The target was the bacterial transcriptional regulator MraZ: MFYGEYNYKIDEKGRVAIPPRFRRELKDGVVLSPAAEKCINVYSLPEWRKLATSLTSGPLTPSKMRRLNRAIFATAFNVDIDGQGRVALPVPLREHAEIQEDVVVTGANTYLEIWDQALWEEEKSISQEQAWQIIESLERRDESK

The starting design was a 90-residue minibinder: SKAERYLREFERLVEGLLDYLDENPDIRLYSIGTIVEATPDGGFVAEFVYQLVGEEEVLLAEYPFPSLRAAVDAANAMLRSFFRLRRERQ

In silico complex, binder last:
Amino acid sequence: MFYGEYNYKIDEKGRVAIPPRFRRELKDGVVLSPAAEKCINVYSLPEWRKLATSLTSGPLTPSKMRRLNRAIFATAFNVDIDGQGRVALPVPLREHAEIQEDVVVTGANTYLEIWDQALWEEEKSISQEQAWQIIESLERRDESK
Amino acid sequence: SKAERYLREFERLVEGLLDYLDENPDIRLYSIGTIVEATPDGGFVAEFVYQLVGEEEVLLAEYPFPSLRAAVDAANAMLRSFFRLRRERQ
């Protein structure tokens, strides 16, 4: 299921609009986190807690777990959507995502991603092509059952 | 092809929107977006929406496709065409 792709501009105070259809799910707070890619992940509080549980239940050594905590949890920001439906992007996250002026907010099923527009254009075609391969693999598995 | 026919129709709609914005410089474009949704009949639709500052979101175009990939390809083509046409006016 796709949640769309919305083109906005970041404002002078580093704020980006959230598509109105998603604001209800995010009304109690938003967690902004750096992704492995050069983008910002946007979670509801419930989805953030699910991610935290998933990450901490894996078979990682203590050293790898401490590095994961520093990369993901120490750099996450709990913010609110303002009265005009925007979230302020902390400078470290804007630097991680290399955001200039034009941003893209994309639905990623249970969370949102915020991308620099140029970087999103590069990533979108790669991610979609890989997704088609994954989807076809799943369809072959279902047919063999 | 049907996708090519849809894209030509879409481009005419975009030219109309850009003409309107050129004729009304106090009216500004706030955002554009594309959405792909499954339909109950097992097909898909690709949609292009825009929002003017201070106004509600408007569905500019919506086109049906038999597969998810075709709908996604069409949504991407609509975005590329929109930005190309807008750039050509500058």
């Amino acid at each position: 299921m796709f949640y769309g792709e919305y083109n906005y501009k970041i404002d002078e105070k580093g704020r980006v609009a959230i598509p109105p259809r998603f604001r209800r799910e995010l009304k109690d707070g938003v967690v902004l986190s750096p992704a492995a890619e050069k983008c910002i992940n946007v979670y509801s509080l419930p989805e953030w807690r699910k991610l935290a549980t998933s990450l901490t239940s894996g078979p990682l050594t203590p050293s790898k777990m401490r590095r994961l905590n520093r990369a993901i949890f120490a750099t996450a920001f709990n913010v609110d959507i303002d009265g005009q439906g925007r979230v302020a992007l902390p400078v470290p996250l804007r630097e991680h995502a290399e955001i200039q002026e034009d941003v893209v907010v994309t639905g990623a099923n249970t969370y949102l991603e915020i991308w620099d527009q140029a970087l999103w254009e590069e990533e979108k075609s790669i991610s979609q092509e890989q997704a088609w391969q994954i989807i076809e693999s799943l369809e072959r598995r279902d047919e063999s059952k | 092809s049907k996708a090519e026919r849809y894209l030509r129709e879409f481009e005419r709609l975009v030219e109309g929107l850009l003409d309107y914005l050129d004729e009304n410089p106090d009216i500004r474009l706030y955002s554009i977006g594309t959405i792909v949704e499954a339909t109950p009949d097992g097909g898909f639709v690709a949609e292009f929406v825009y929002q003017l500052v201070g106004e509600e979101e408007v569905l500019l175009a919506e086109y049906p496709f038999p597969s998810l990939r075709a709908a996604v390809d069409a949504a991407n083509a609509m975005l590329r065409s929109f930005f190309r046409l807008r750039r050509e006016r500058q």

The site on MraZ combined an exposed strand with neighbouring helices. The binder's first strand paired with that strand through backbone hydrogen bonds, from binder I32 to target N7 and from binder T34 to target E5. In a binder loop, E57 formed a salt bridge with target R21, while the binder's second helix lay against target K124, Q128 and W132. All structures and binding effects described here were computed, not measured in a laboratory.

## Mutant 1: T34R

The swap T34R, in the first strand, was predicted to diminish binding. T34 had paired its backbone with target E5, and with arginine there the binder could not be placed reliably. Arginine has the same backbone groups, so its long, charged side chain may have disturbed the strand pairing. The starting sequence remained the working design.

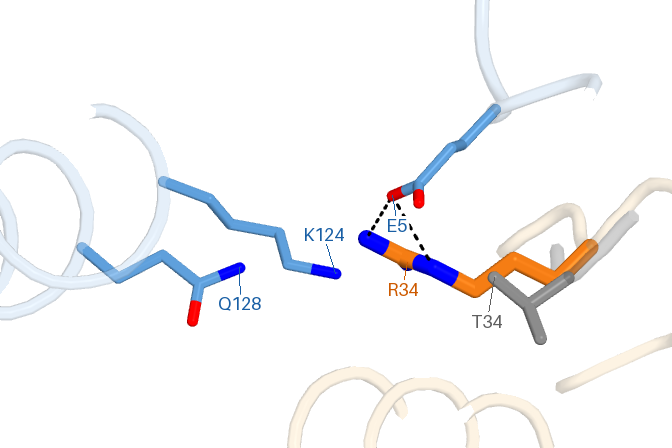
T34R near target E5, K124 and Q128, with the old side chain in gray, the new one in orange and target residues in blue. These views use one predicted model apiece and draw its polar contacts as dashes; the text goes by what most predictions agree on, which may be fewer bonds.

## Mutant 2: L68V, V72K and L79A

With L68V, V72K and L79A together in the second helix, computed binding went down. L68 and V72 had rested against target W132, and L79 against target E5. The mutant gave no trustworthy pose. Shrinking nonpolar side chains and putting a charge beside tryptophan could both weaken packing, but no single swap could be blamed.

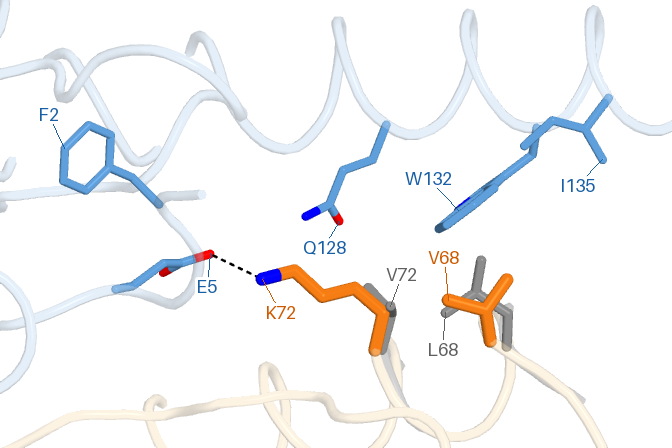
V72K and L68V with target F2, E5, Q128, W132 and I135.

## Mutant 3: L68Y

The single helix mutant L68Y was predicted to bind worse. Tyrosine met target W132 as leucine had, and binder F83 gained contact with target N7. These contacts did not explain the decline, and leucine stayed.

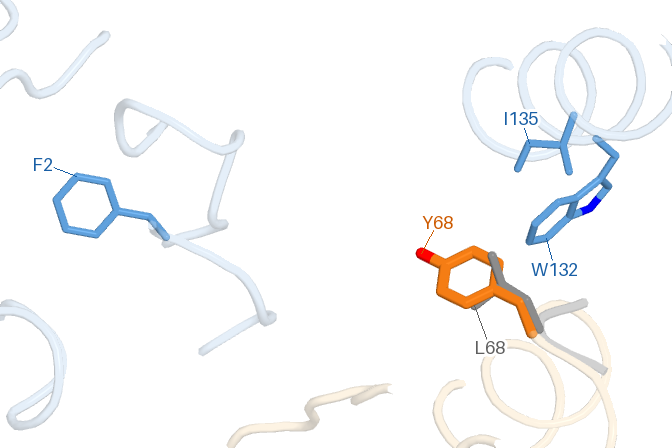
L68Y beside target F2, W132 and I135.

## Mutant 4: Y30E

Y30E, in the first strand, was predicted to boost binding. Tyrosine had lain against target Y8 and A17. Glutamate gave up A17 but kept Y8 and added a salt bridge to target R86. Pairing with that positive charge probably mattered more than the ring's extra surface. Y30E entered the working design.

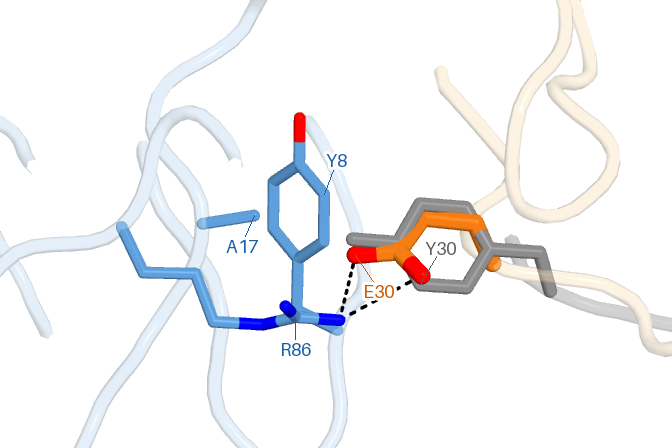
Y30E among target Y8, A17 and R86.

## Mutant 5: E57D and L68F

Combining E57D in the loop with L68F in the second helix sent computed binding sharply down. The salt bridge from E57 to target R21 disappeared, and D57 only grazed target Y6, P20 and R21. F68 kept leucine's contact with target W132. The lost bridge may have contributed, as may an aromatic ring at 68, given the result for L68Y. Neither swap was kept.

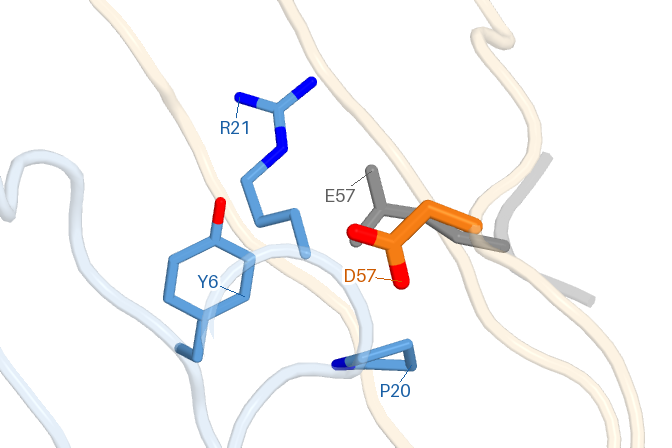
E57D near target Y6, P20 and R21.

## Mutant 6: E37D and L79Q

The mutant carrying E37D and L79Q was predicted to bind better. In the first strand, E37 had touched target Y3 and formed a salt bridge with target R21. D37 lost the bridge but stayed against Y3 and hydrogen-bonded to it. In the second helix, L79 had simply leaned on target E5, whereas Q79 hydrogen-bonded to target E5 and K124. Binder V49 lost contact with target Y6.

An amide can both donate and accept hydrogen bonds, which plausibly suited a spot between an acid and a lysine. The individual contributions were unresolved, and both swaps were carried forward.

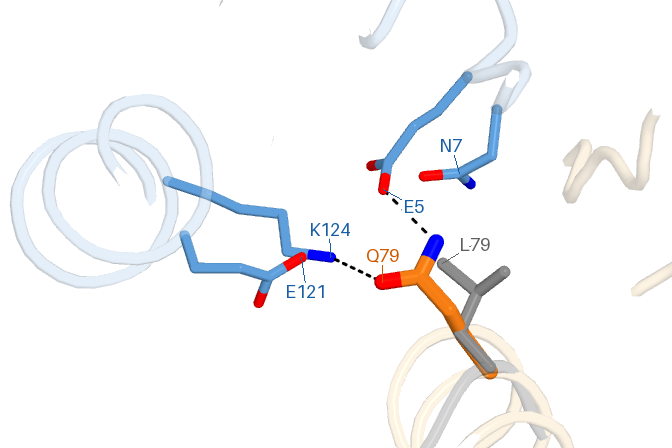
L79Q with target E5, N7, E121 and K124.

## Mutant 7: N76D

Computed binding went down with N76D, in the second helix. Asparagine had hydrogen-bonded to target K124 and Q128. Aspartate kept the bond to Q128 and formed a salt bridge with K124, but it also brought negative charge close to target E5. That repulsion may have outweighed the new bridge, and N76 was retained.

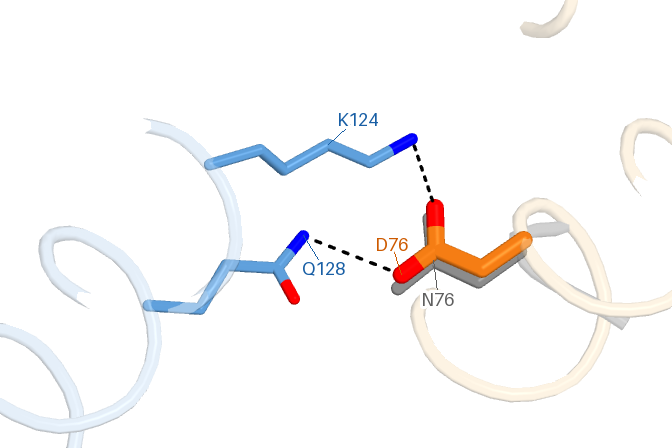
N76D facing target K124 and Q128.

## Mutant 8: D26R, S31G and I35L

Together, D26R, S31G and I35L were predicted to boost binding. Loop position 26 had no lasting target contact before or after. In the first strand, S31 had pressed against target Y8, while G31 only brushed target N7 and Y8. L35 kept isoleucine's contacts with target Y3 and R21 and exchanged target Y6 for G4.

Elsewhere, binder E30 reached target A17, binder V49 regained target Y6, and binder Q51 hydrogen-bonded to target Y8. Removing the side chain at 31 may have let its neighbours settle closer, although that swap was not tested alone. All three joined the working design.

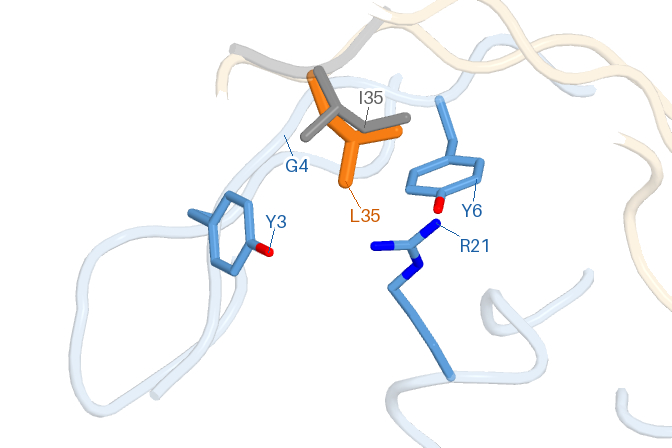
I35L beside target Y3, G4, Y6 and R21.

## Mutant 9: E30D, E57L and N76S

The combination of E30D, E57L and N76S was predicted to diminish binding. In the strand, D30 still met target Y8 and R86 but lost A17. In the loop, E57 had hydrogen-bonded to target Y6 and bridged to R21, whereas L57 offered only packing against those residues and P20. In the helix, S76 lost asparagine's hydrogen bonds and scarcely reached target K124. Binder L35 also drew away from target G4 and R21. Lost polar bonds were a likely cost, and the swaps were dropped.

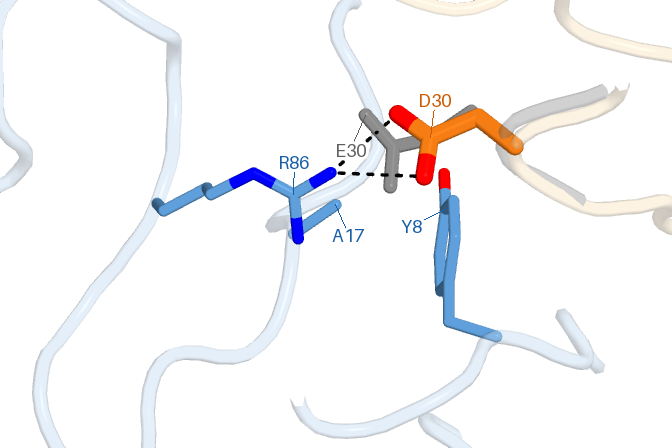
E30D with target Y8, A17 and R86.

## Mutant 10: G31A and L35F

With G31A and L35F in its first strand, the binder was predicted to bind far worse. Alanine rested on target Y8, which glycine had only skimmed, and F35 kept target Y3 and R21 but lost G4. Binder E30 no longer reached target A17, and binder Q51 lost its hydrogen bond to target Y8. Added bulk at either position may have pushed the surfaces apart, so the working design kept G31 and L35.

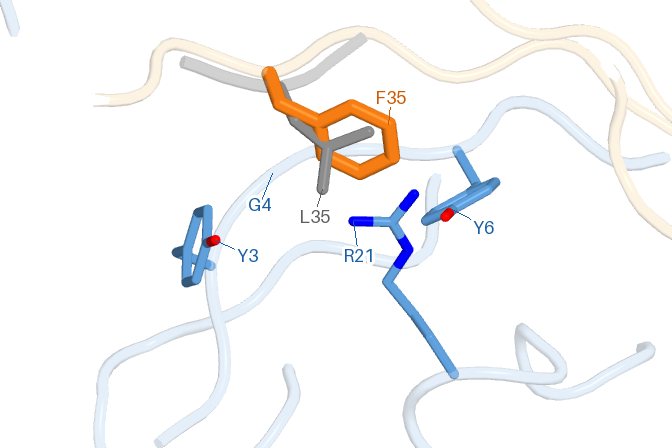
L35F among target Y3, G4, Y6 and R21.

## Mutant 11: G31Y

G31Y alone drove computed binding steeply down. Glycine had sat lightly against target N7 and Y8, and no dependable arrangement emerged for the tyrosine mutant. The paired strands probably left too little room for a large ring, and the swap was discarded.

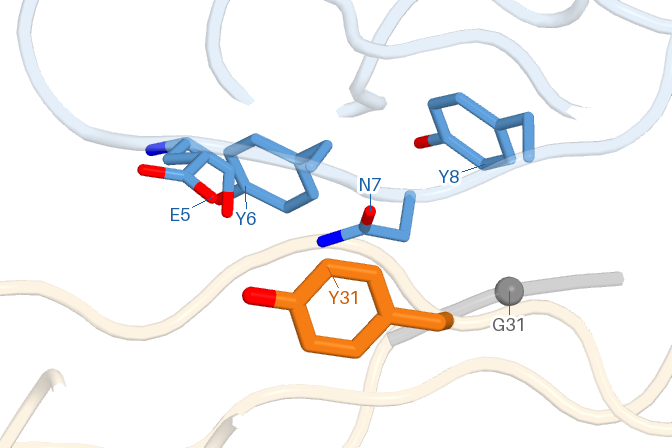
G31Y, laid onto the working design's pose, with target E5, Y6, N7 and Y8.

## Mutant 12: E30M and L35A

The first-strand swaps E30M and L35A were predicted to diminish binding. Methionine preserved the packing with target Y8 and A17 but had no charge to pair with R86. Alanine kept target Y3 while losing G4 and R21. The hydrogen bonds from binder Q51 to target Y8 and from binder E57 to target Y6 also vanished. Both lost charge and lost bulk could have mattered, and neither swap was adopted.

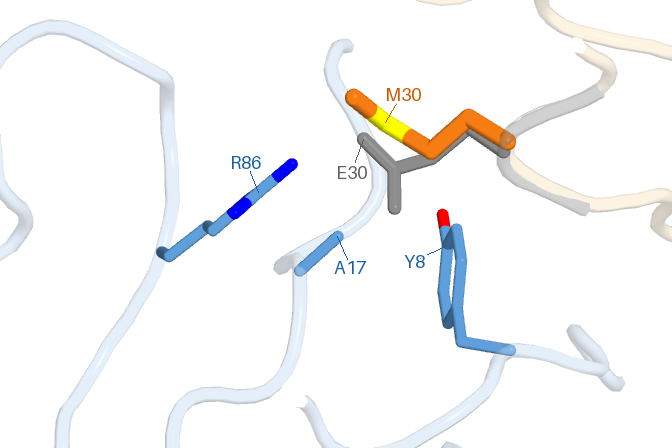
E30M near target Y8, A17 and R86.

## Mutant 13: E57D

On its own, the loop swap E57D left computed binding about the same. Aspartate held the salt bridge to target R21 and traded the hydrogen bond to target Y6 for contact with P20, while binder V49 lost target Y6. Either acid evidently could serve here. This suggested that mutant 5 had suffered from L68F, the combination or its earlier sequence background. The working design kept E57.

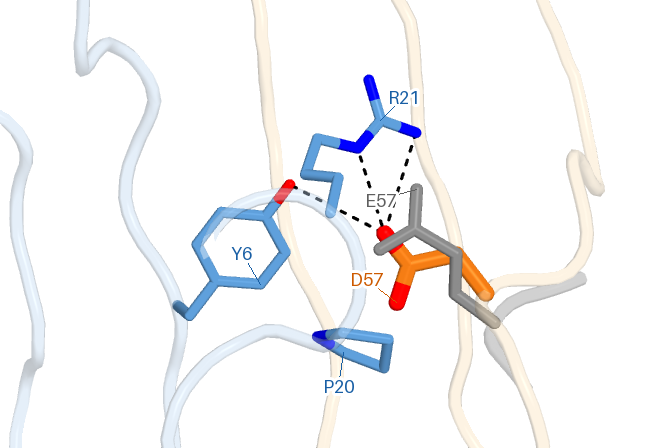
E57D alongside target Y6, P20 and R21.

## Mutant 14: V49L

V49L, in the second strand, was predicted to leave binding essentially unchanged. Leucine lay against target Y6 as valine had, although binder L35 lost contact with target R21. The position seemed to tolerate a little more nonpolar bulk without benefit, and valine stayed.

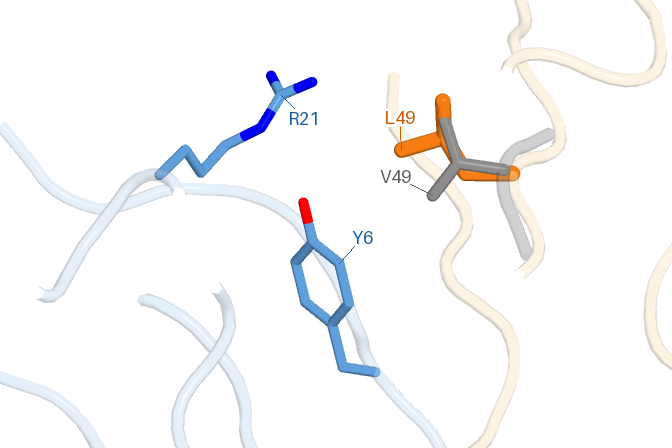
V49L with target Y6 and R21.

## Mutant 15: E56V, E57S and N76T

The mutant bearing E56V, E57S and N76T was predicted to bind much worse. Loop position 56 made only glancing contact with target P20 before and after. S57 lost glutamate's bonds to target Y6 and R21 and merely brushed P20. In the helix, T76 lost the hydrogen bonds to target K124 and Q128, hardly reaching K124. Binder V49 also left target Y6. As in mutant 9, polar bonds at 57 and 76 disappeared together, so their likely costs could not be separated. The swaps were rejected.

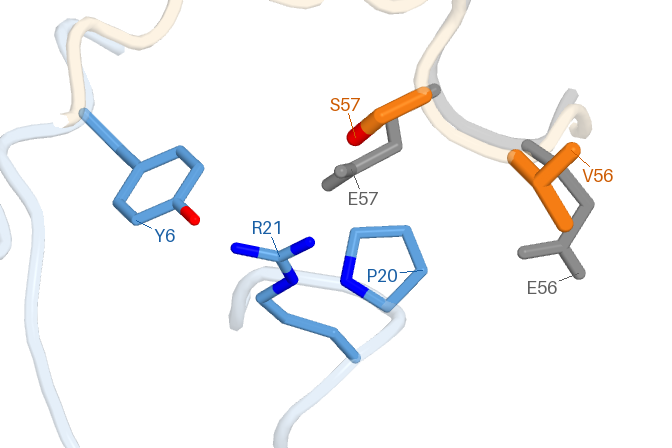
E57S and E56V near target Y6, P20 and R21.

## Mutant 16: E47W and R69M

Pairing E47W with R69M brought computed binding down. In the second strand, E47 had only skirted target R21, and tryptophan made similarly faint contact with target Y3 and R21. In the second helix, R69 had lain against target W132 while forming a salt bridge with target E136. Methionine kept only the packing. The missing bridge was a plausible cause, though W47 could have contributed, and neither swap was kept.

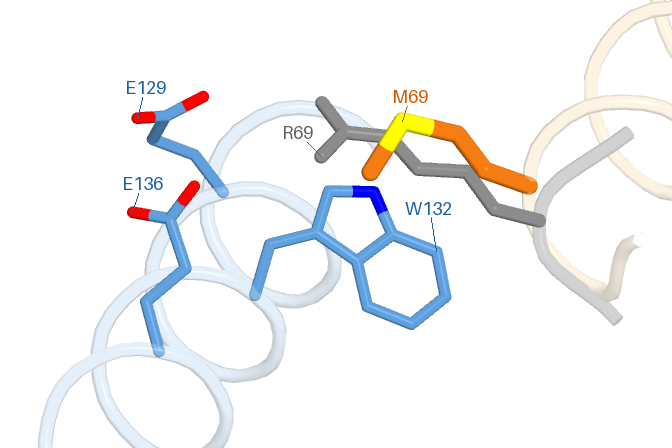
R69M beside target E129, W132 and E136.

## The resulting design

The best design overall was mutant 8, which carried D26R, Y30E, S31G, I35L, E37D and L79Q and was predicted to bind far better than the start, with a confidently modelled interface.

Its sequence was: SKAERYLREFERLVEGLLDYLDENPRIRLEGIGTLVDATPDGGFVAEFVYQLVGEEEVLLAEYPFPSLRAAVDAANAMQRSFFRLRRERQ

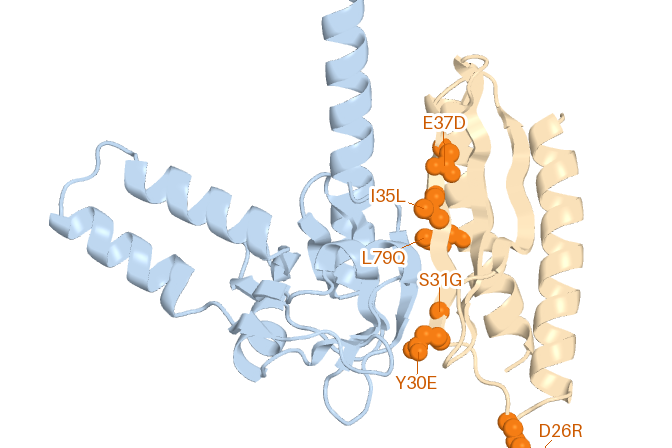
The whole final complex, with the target in pale blue, the binder in pale orange and side chains that differ from the start as orange spheres.

## What MraZ wants from a binder

The predictions favored a binder strand whose backbone paired with target N7 and E5 at positions 32 and 34. The clearest single gain was glutamate at binder position 30, facing target R86. Glycine at 31, leucine at 35 and aspartate at 37 completed the favored strand, though each arrived with other swaps. Nearby, either acid at 57 suited target R21, valine or leucine at 49 suited target Y6, and binder Q51 hydrogen-bonded to target Y8.

Along the binder's second helix, the predictions favored aliphatic L68 and V72 against target W132, with R69 reaching target E136. Neutral amides at 76 and 79 suited the mixed polar patch of target E5, K124 and Q128.

The swaps to avoid, by these predictions, were a large ring at 31, arginine at 34, tyrosine at 68 and aspartate at 76, along with combinations that stripped the charge from 30, 57 or 69.